# Interface substitutions in a nanobody designed against a DUF4329 protein

The target was a DUF4329 domain-containing protein from Paracoccaceae.

Target sequence: MPHRLIATCAVVIAAMPTLADPEAELAFARSILNDLQGPSFRENVEYCGYIGLDEDGSLVATVSTRGGADWCEMDIPEHFEIVASYHTHAGYDPNSWSEIPSGGDMESDEDLGIDGYISTPGGRLWYIDTADMVAFQICGIGCLQFDPSFQPAPEDNIQPNYTYDELIRKIGD

Starting nanobody, numbered sequentially: EVQLVESGGGLVQTGDSLRLSCAASGSTLLILVMAWFRQAPGKQRELVARVTLTGSTDYADFAKVRFTISRDTAKQTVYLQMSSLRPEDTAVYYCAVRILRVTYWGQGTQVTVSS

Computed backbone of the complex, before any changes:
Amino acid sequence: MPHRLIATCAVVIAAMPTLADPEAELAFARSILNDLQGPSFRENVEYCGYIGLDEDGSLVATVSTRGGADWCEMDIPEHFEIVASYHTHAGYDPNSWSEIPSGGDMESDEDLGIDGYISTPGGRLWYIDTADMVAFQICGIGCLQFDPSFQPAPEDNIQPNYTYDELIRKIGD
Amino acid sequence: EVQLVESGGGLVQTGDSLRLSCAASGSTLLILVMAWFRQAPGKQRELVARVTLTGSTDYADFAKVRFTISRDTAKQTVYLQMSSLRPEDTAVYYCAVRILRVTYWGQGTQVTVSS
Repeated sequence: MPHRLIATCAVVIAAMPTLADPEAELAFARSILNDLQGPSFRENVEYCGYIGLDEDGSLVATVSTRGGADWCEMDIPEHFEIVASYHTHAGYDPNSWSEIPSGGDMESDEDLGIDGYISTPGGRLWYIDTADMVAFQICGIGCLQFDPSFQPAPEDNIQPNYTYDELIRKIGD
Repeated sequence: EVQLVESGGGLVQTGDSLRLSCAASGSTLLILVMAWFRQAPGKQRELVARVTLTGSTDYADFAKVRFTISRDTAKQTVYLQMSSLRPEDTAVYYCAVRILRVTYWGQGTQVTVSS
């Protein structure tokens, strides 16, 4: 890679956060994930991508990447500043913890210095707050499209939020 | 649209106690963090204490023993109980809340501790 212009006047423009309205960002992420739920269930794969801001400060998203049943890898886009990730959790699997974020989901977002949005087979929408490493449900079962085969499991005792440590303890690594 | 109203500041003497309150309104989203910062004349704004939605708290070293932060999530209100106040605690105290990635600030309330 050639030397990047590290430094100069471009930083000044990018450093002024006429930041996205949090309600607008959430609505944008919700819409993207809701549209991906059906394909995600039918193919039993995760879809993933990034949300960011273009040069004008408008919300944009990458074209979603199709992953596998329990993974999704995506390239860092070069054409906009990413502010959040998103991914689905594939189809319903009663033998897995697909209704909550994984420790890896939280770690990946933390490594990039961004937050995240996750949809689940039950139609839950989760937000990953990497500043405090907490996952919390924005809305619960049926909030988004859900897998027709989904069956709630009250004994799983899924809470409204988890710290990273609580989540690791619940999943059992 | 998010509004923060601080109250409870004033002039007190060394050794006194004071309770600050900050009520947040105008948000349909959960407030993930509520916090108090302070800024003395000629100094940078510094964290005093913060409390998360999960109840986890963090305090600056100068505040750990003498100050207590708490929140009432139903009222969307955060409190700072300050005891054993000292002249060096004199500052404008700012309420802050974080909604997703965005931080909102109050206008501040003056606390003055006389010797």

All structures and effects on binding described here were computed, not measured.

## 1. Candidate T28F

Thr28, in the binder's CDR1, formed a hydrogen bond with target Glu23. T28F was favored by the calculation and became the reference. Phe28 only grazed Glu23, while binder Leu29 gained contact with target Leu26 and binder Thr54 loosened from target Val134. Added hydrophobic contact with the target helix may have outweighed the lost bond.

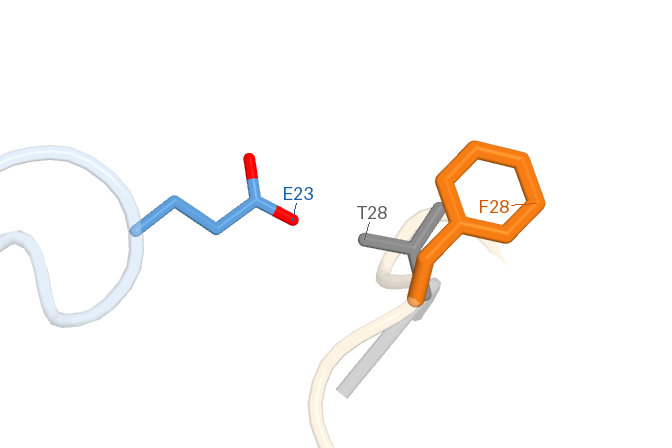
T28F beside target Glu23, with the old side chain gray, the new one orange and the target blue. Dashes in these pictures mark polar contacts in a single prediction; some don't hold up in repeat predictions, and the text doesn't count them.

## 2. Candidate L32F, R98K

Binder Leu32 (CDR1) lay against target Tyr127, Asp129 and Phe136, and Arg98 (CDR3) formed salt bridges with target Asp129 and Asp132. The pair of substitutions came out behind in the prediction. Phe32 kept the same partners, but Lys98 bridged only Asp129, and binder Glu1 approached the like-charged target Glu23. Poorer charge pairing was a plausible cause.

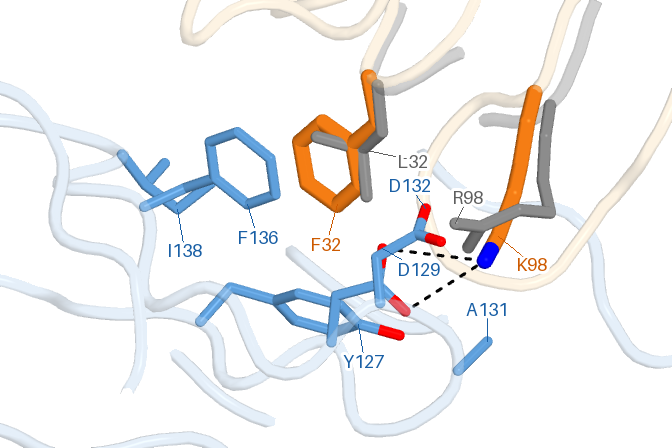
L32F and R98K with target Tyr127, Asp129, Asp132 and Phe136.

## 3. Candidate L53V, T54S, V102S

In CDR2, Leu53 rested on target Phe136 and Thr54 brushed target Val134 and Asn161; in CDR3, Val102 contacted target Pro22. The combination was predicted to be beneficial and was carried forward.

Val53 retained Phe136, and both serines made only light contacts. The binder shifted, so that its Phe28 settled against target Glu23 and Leu26, its Leu29 left that helix, and its Leu30 reached target Ile138. This reseating of CDR1 may explain the gain, although no single substitution could be credited.

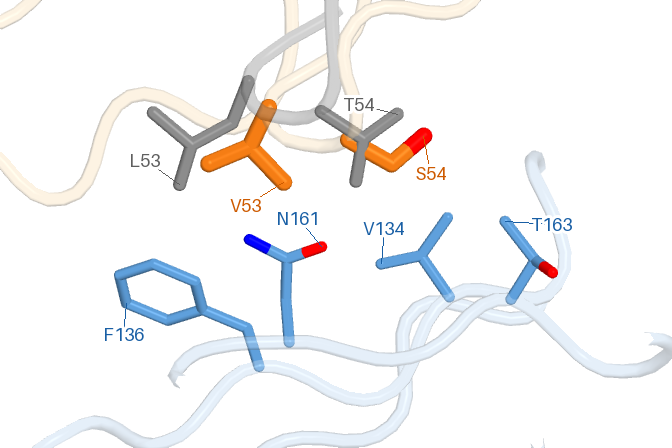
L53V and T54S with target Val134, Phe136, Asn161 and Thr163.

## 4. Candidate R50V

Binder Arg50 (CDR2) formed a salt bridge with target Asp132. R50V was strongly disfavored by the calculation, and the complex could not be modelled reliably. A short, nonpolar side chain was probably a poor partner for the aspartate.

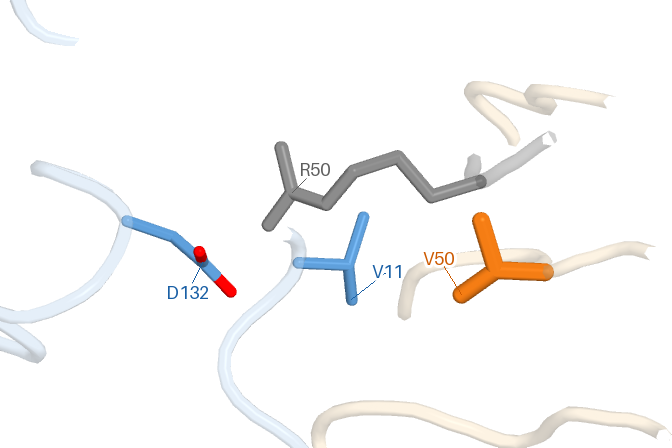
R50V with target Val11 and Asp132.

## 5. Candidate V33N, T52H, R98N

All three binder residues met target Asp132: Val33 marginally, Thr52 through packing, and Arg98 through a salt bridge, alongside its bridge to target Asp129. The candidate came out far behind in the prediction. Its placement was uncertain, but neutral Asn98 could not form salt bridges, and the larger His52 may have crowded the site.

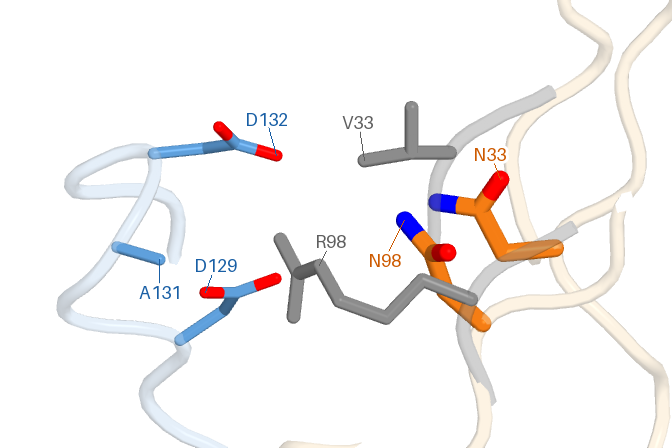
R98N and V33N with target Asp129, Ala131 and Asp132.

## 6. Candidate F28T, T52A

Binder Phe28 lay against target Glu23 and Leu26, and binder Thr52 against target Asp132. These substitutions were expected to hurt considerably, and no dependable binding geometry emerged. Both shortened a side chain, possibly removing packing in two regions at once.

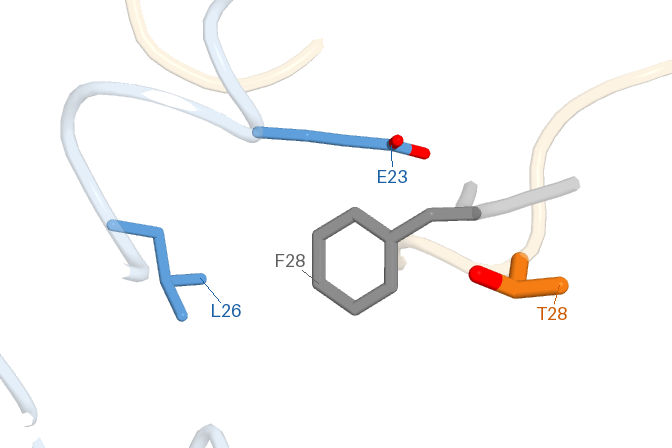
F28T with target Glu23 and Leu26.

## 7. Candidate F28T, V53L, S54T

Three binder positions reverted to their starting residues. Phe28 had contacted target Glu23 and Leu26, Val53 had met target Phe136, and Ser54 had skimmed target Val134, Asn161 and Thr163. The reversion was predicted to be strongly deleterious.

The binder moved, with Thr28 again hydrogen-bonding to Glu23, Thr54 meeting Val134, and its Leu29 and Ser102 resting on the target helix. However, Leu53 had no stable partner, and binder Leu30 lost target Ile138. The regained contacts apparently did not replace the packing given up.

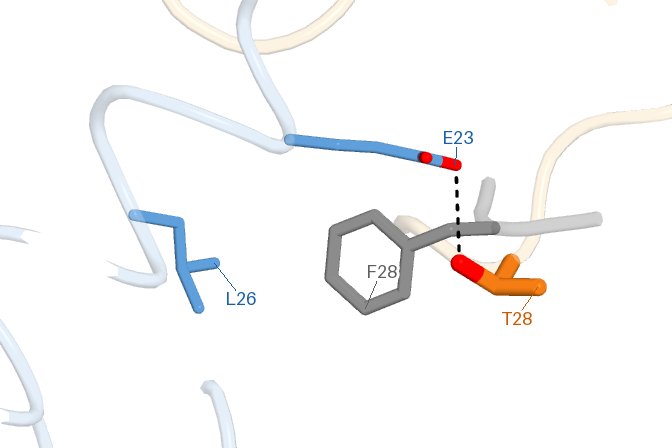
F28T beside target Glu23 and Leu26.

## 8. Candidate V33S, M34Q

In CDR1, Val33 lightly touched target Asp132, while Met34 had no persistent target contact. This candidate came out ahead in the prediction and became the reference. Ser33 remained marginal and Gln34 found no steady partner on the target, so the contacts did not explain the gain.

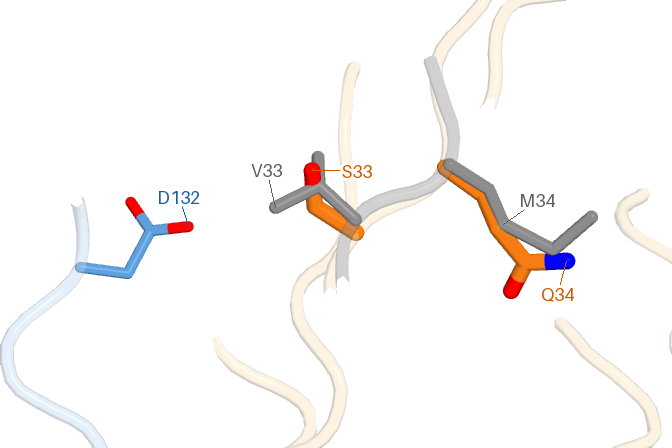
V33S and M34Q with target Asp132.

## 9. Candidate F28L, S33Q, L100V

Binder Phe28 now covered target Pro22, Glu23 and Leu26. Binder Ser33 bordered target Asp132, and Leu100 (CDR3) contacted target Pro22 and Tyr127. The calculation strongly disfavored the three substitutions.

Leu28 made no lasting contact, whereas Val100 kept both partners and Gln33 hydrogen-bonded to Asp132. Binder Ser27 and Leu29 gained contacts with Glu23 and Leu26, respectively. Loss of the aromatic ring was a likely cost, though it was not tested alone.

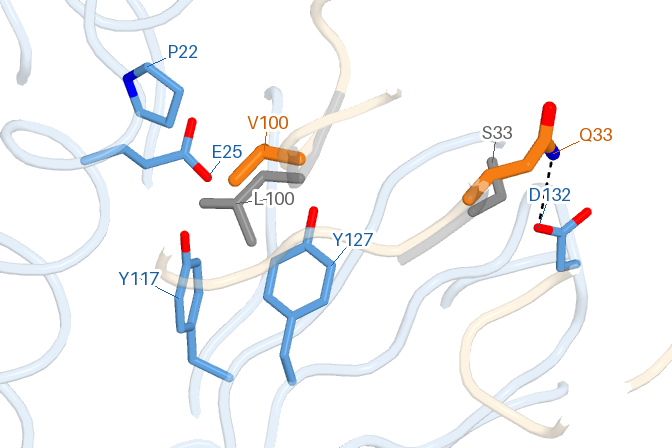
L100V and S33Q with target Pro22, Glu25, Tyr117, Tyr127 and Asp132.

## 10. Candidate R50S, R101E

Binder Arg50 paired with target Asp132. Arg101 (CDR3) formed a salt bridge with target Glu25, lay against target Val83 and Asp115, and hydrogen-bonded to target Tyr127. Replacing both was expected to hurt severely, and the nanobody could not be placed with confidence. Glu101 would probably be repelled by Glu25 and Asp115, compounding the loss of charge at position 50.

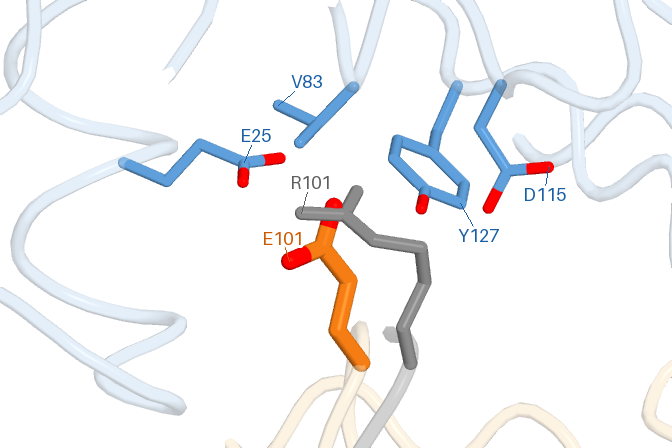
R101E, overlaid on the reference pose, with target Glu25, Val83, Asp115 and Tyr127.

## 11. Candidate F28T, S54T

Binder Phe28 sat on target Pro22, Glu23 and Leu26, while binder Ser54 only brushed target Val134, Asn161 and Thr163. The double reversion fell far behind in the prediction and yielded no reliable complex. Threonine presumably covered the helix less well than phenylalanine, although S54T may also have contributed.

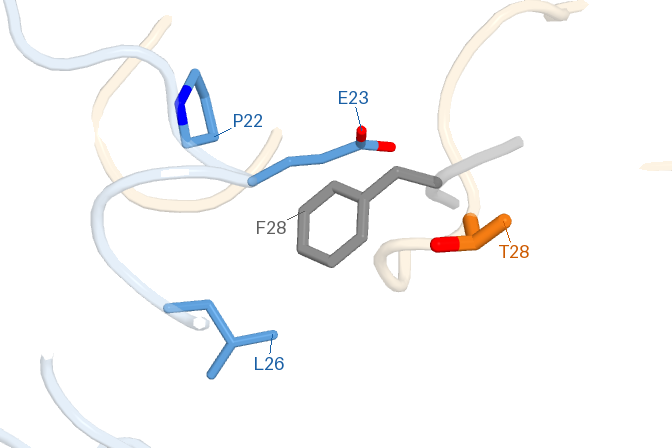
F28T with target Pro22, Glu23 and Leu26.

## 12. Candidate R98K

Binder Arg98, which bridged target Asp129 and Asp132, was this time replaced alone. R98K was predicted to be deleterious. Lys98 again kept only Asp129, while binder Ser102 gained packing against target Pro22. Positive charge thus seemed insufficient, probably because arginine's broad guanidinium group could span both carboxylates and lysine's single amine could not.

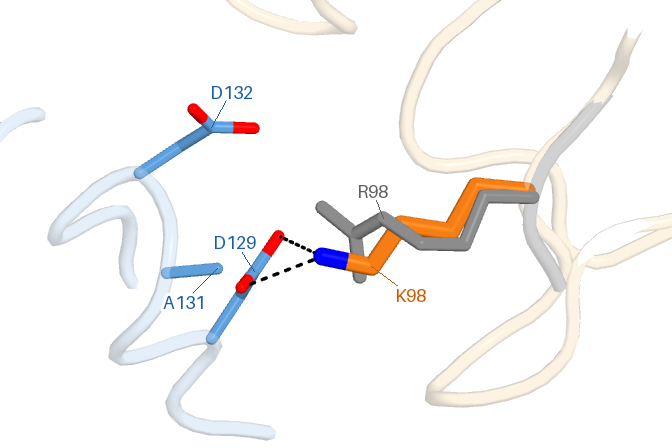
R98K with target Asp129, Ala131 and Asp132.

## 13. Candidate L30F, R50D, S102G

Binder Leu30 contacted target Phe136 and Ile138, binder Arg50 paired with target Asp132, and binder Ser102 grazed target Ala20 and Pro22. The set was heavily disfavored by the calculation, leaving the binding geometry unresolved. Repulsion between Asp50 and Asp132 was a plausible cause, but could not be separated from the bulk of Phe30 or the flexibility of Gly102.

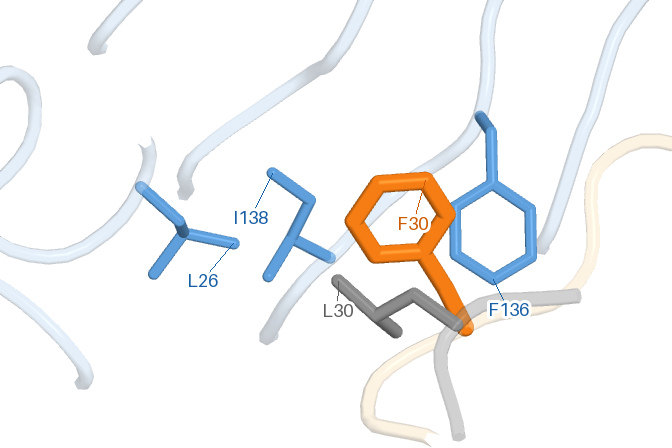
L30F, overlaid on the reference pose, with target Leu26, Phe136 and Ile138.

## 14. Candidate S27H, F28R

In CDR1, Ser27 lightly touched target Glu23, and Phe28 lay across target Pro22, Glu23 and Leu26. The pair was predicted to be strongly deleterious. His27 stayed peripheral, while Arg28 made a salt bridge and a backbone hydrogen bond with Glu23. Binder Leu29 returned to Pro22 and Glu23, and binder Leu30 lost target Ile138. Charge pairing appeared to suit this site less than aromatic packing did.

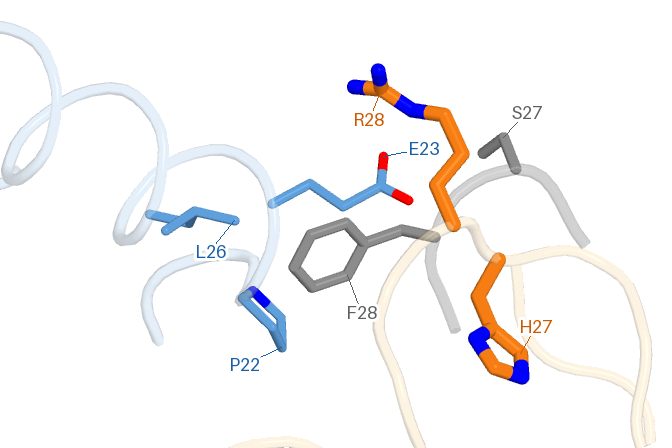
F28R and S27H with target Pro22, Glu23 and Leu26.

## 15. Candidate R50H, L100M

Binder Arg50 bridged to target Asp132, and binder Leu100 rested on target Pro22 and Tyr127. Together the substitutions were predicted to be neutral, and the reference was retained. His50 only just reached Asp132, while Met100 kept both partners and added target Glu25. Either the added packing offset the lost salt bridge, or histidine was itself tolerated.

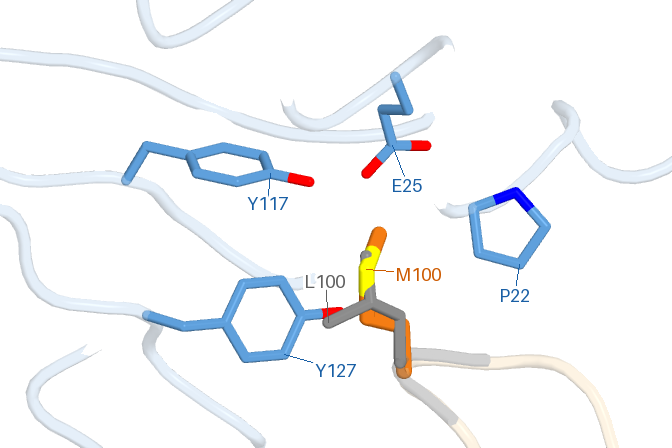
L100M with target Pro22, Glu25, Tyr117 and Tyr127.

## Final design and predicted preferences

Candidate 8 was the best overall, carrying T28F, V33S, M34Q, L53V, T54S and V102S. It came out far ahead of the starting nanobody in the prediction, with a confidently modelled interface.

Final sequence: EVQLVESGGGLVQTGDSLRLSCAASGSFLLILSQAWFRQAPGKQRELVARVTVSGSTDYADFAKVRFTISRDTAKQTVYLQMSSLRPEDTAVYYCAVRILRSTYWGQGTQVTVSS

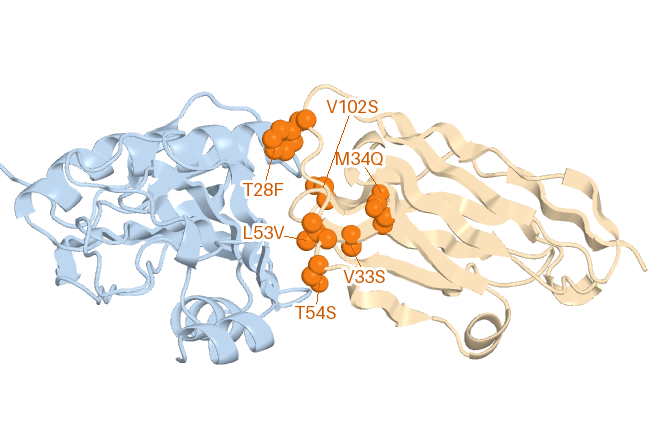
The final complex, with the target pale blue, the binder pale orange and the substituted side chains as orange spheres.

The predictions favored arginines facing the target's acidic residues: binder Arg98 at Asp129 and Asp132, Arg101 at Glu25, and Arg50 at Asp132. Around these, they favored aromatic Phe28 on the target's Pro22–Leu26 helix. The binder's aliphatic Leu30, Leu32 and Val53 covered the strand surface around target Phe136, its Ile99 and Leu100 met target Pro22, and its small Thr52 lay against target Asp132. Small or polar residues at binder positions 33, 34, 54 and 102 were favored, though only in combinations.

The clearest substitutions to avoid were lysine at binder position 98 and valine at 50, each disfavored alone. Every candidate that removed Phe28 or put an acidic side chain at 50 or 101 also fell far behind in the prediction, always alongside other changes. Loss of Arg50 was tolerated only when histidine replaced it and Met100 accompanied it.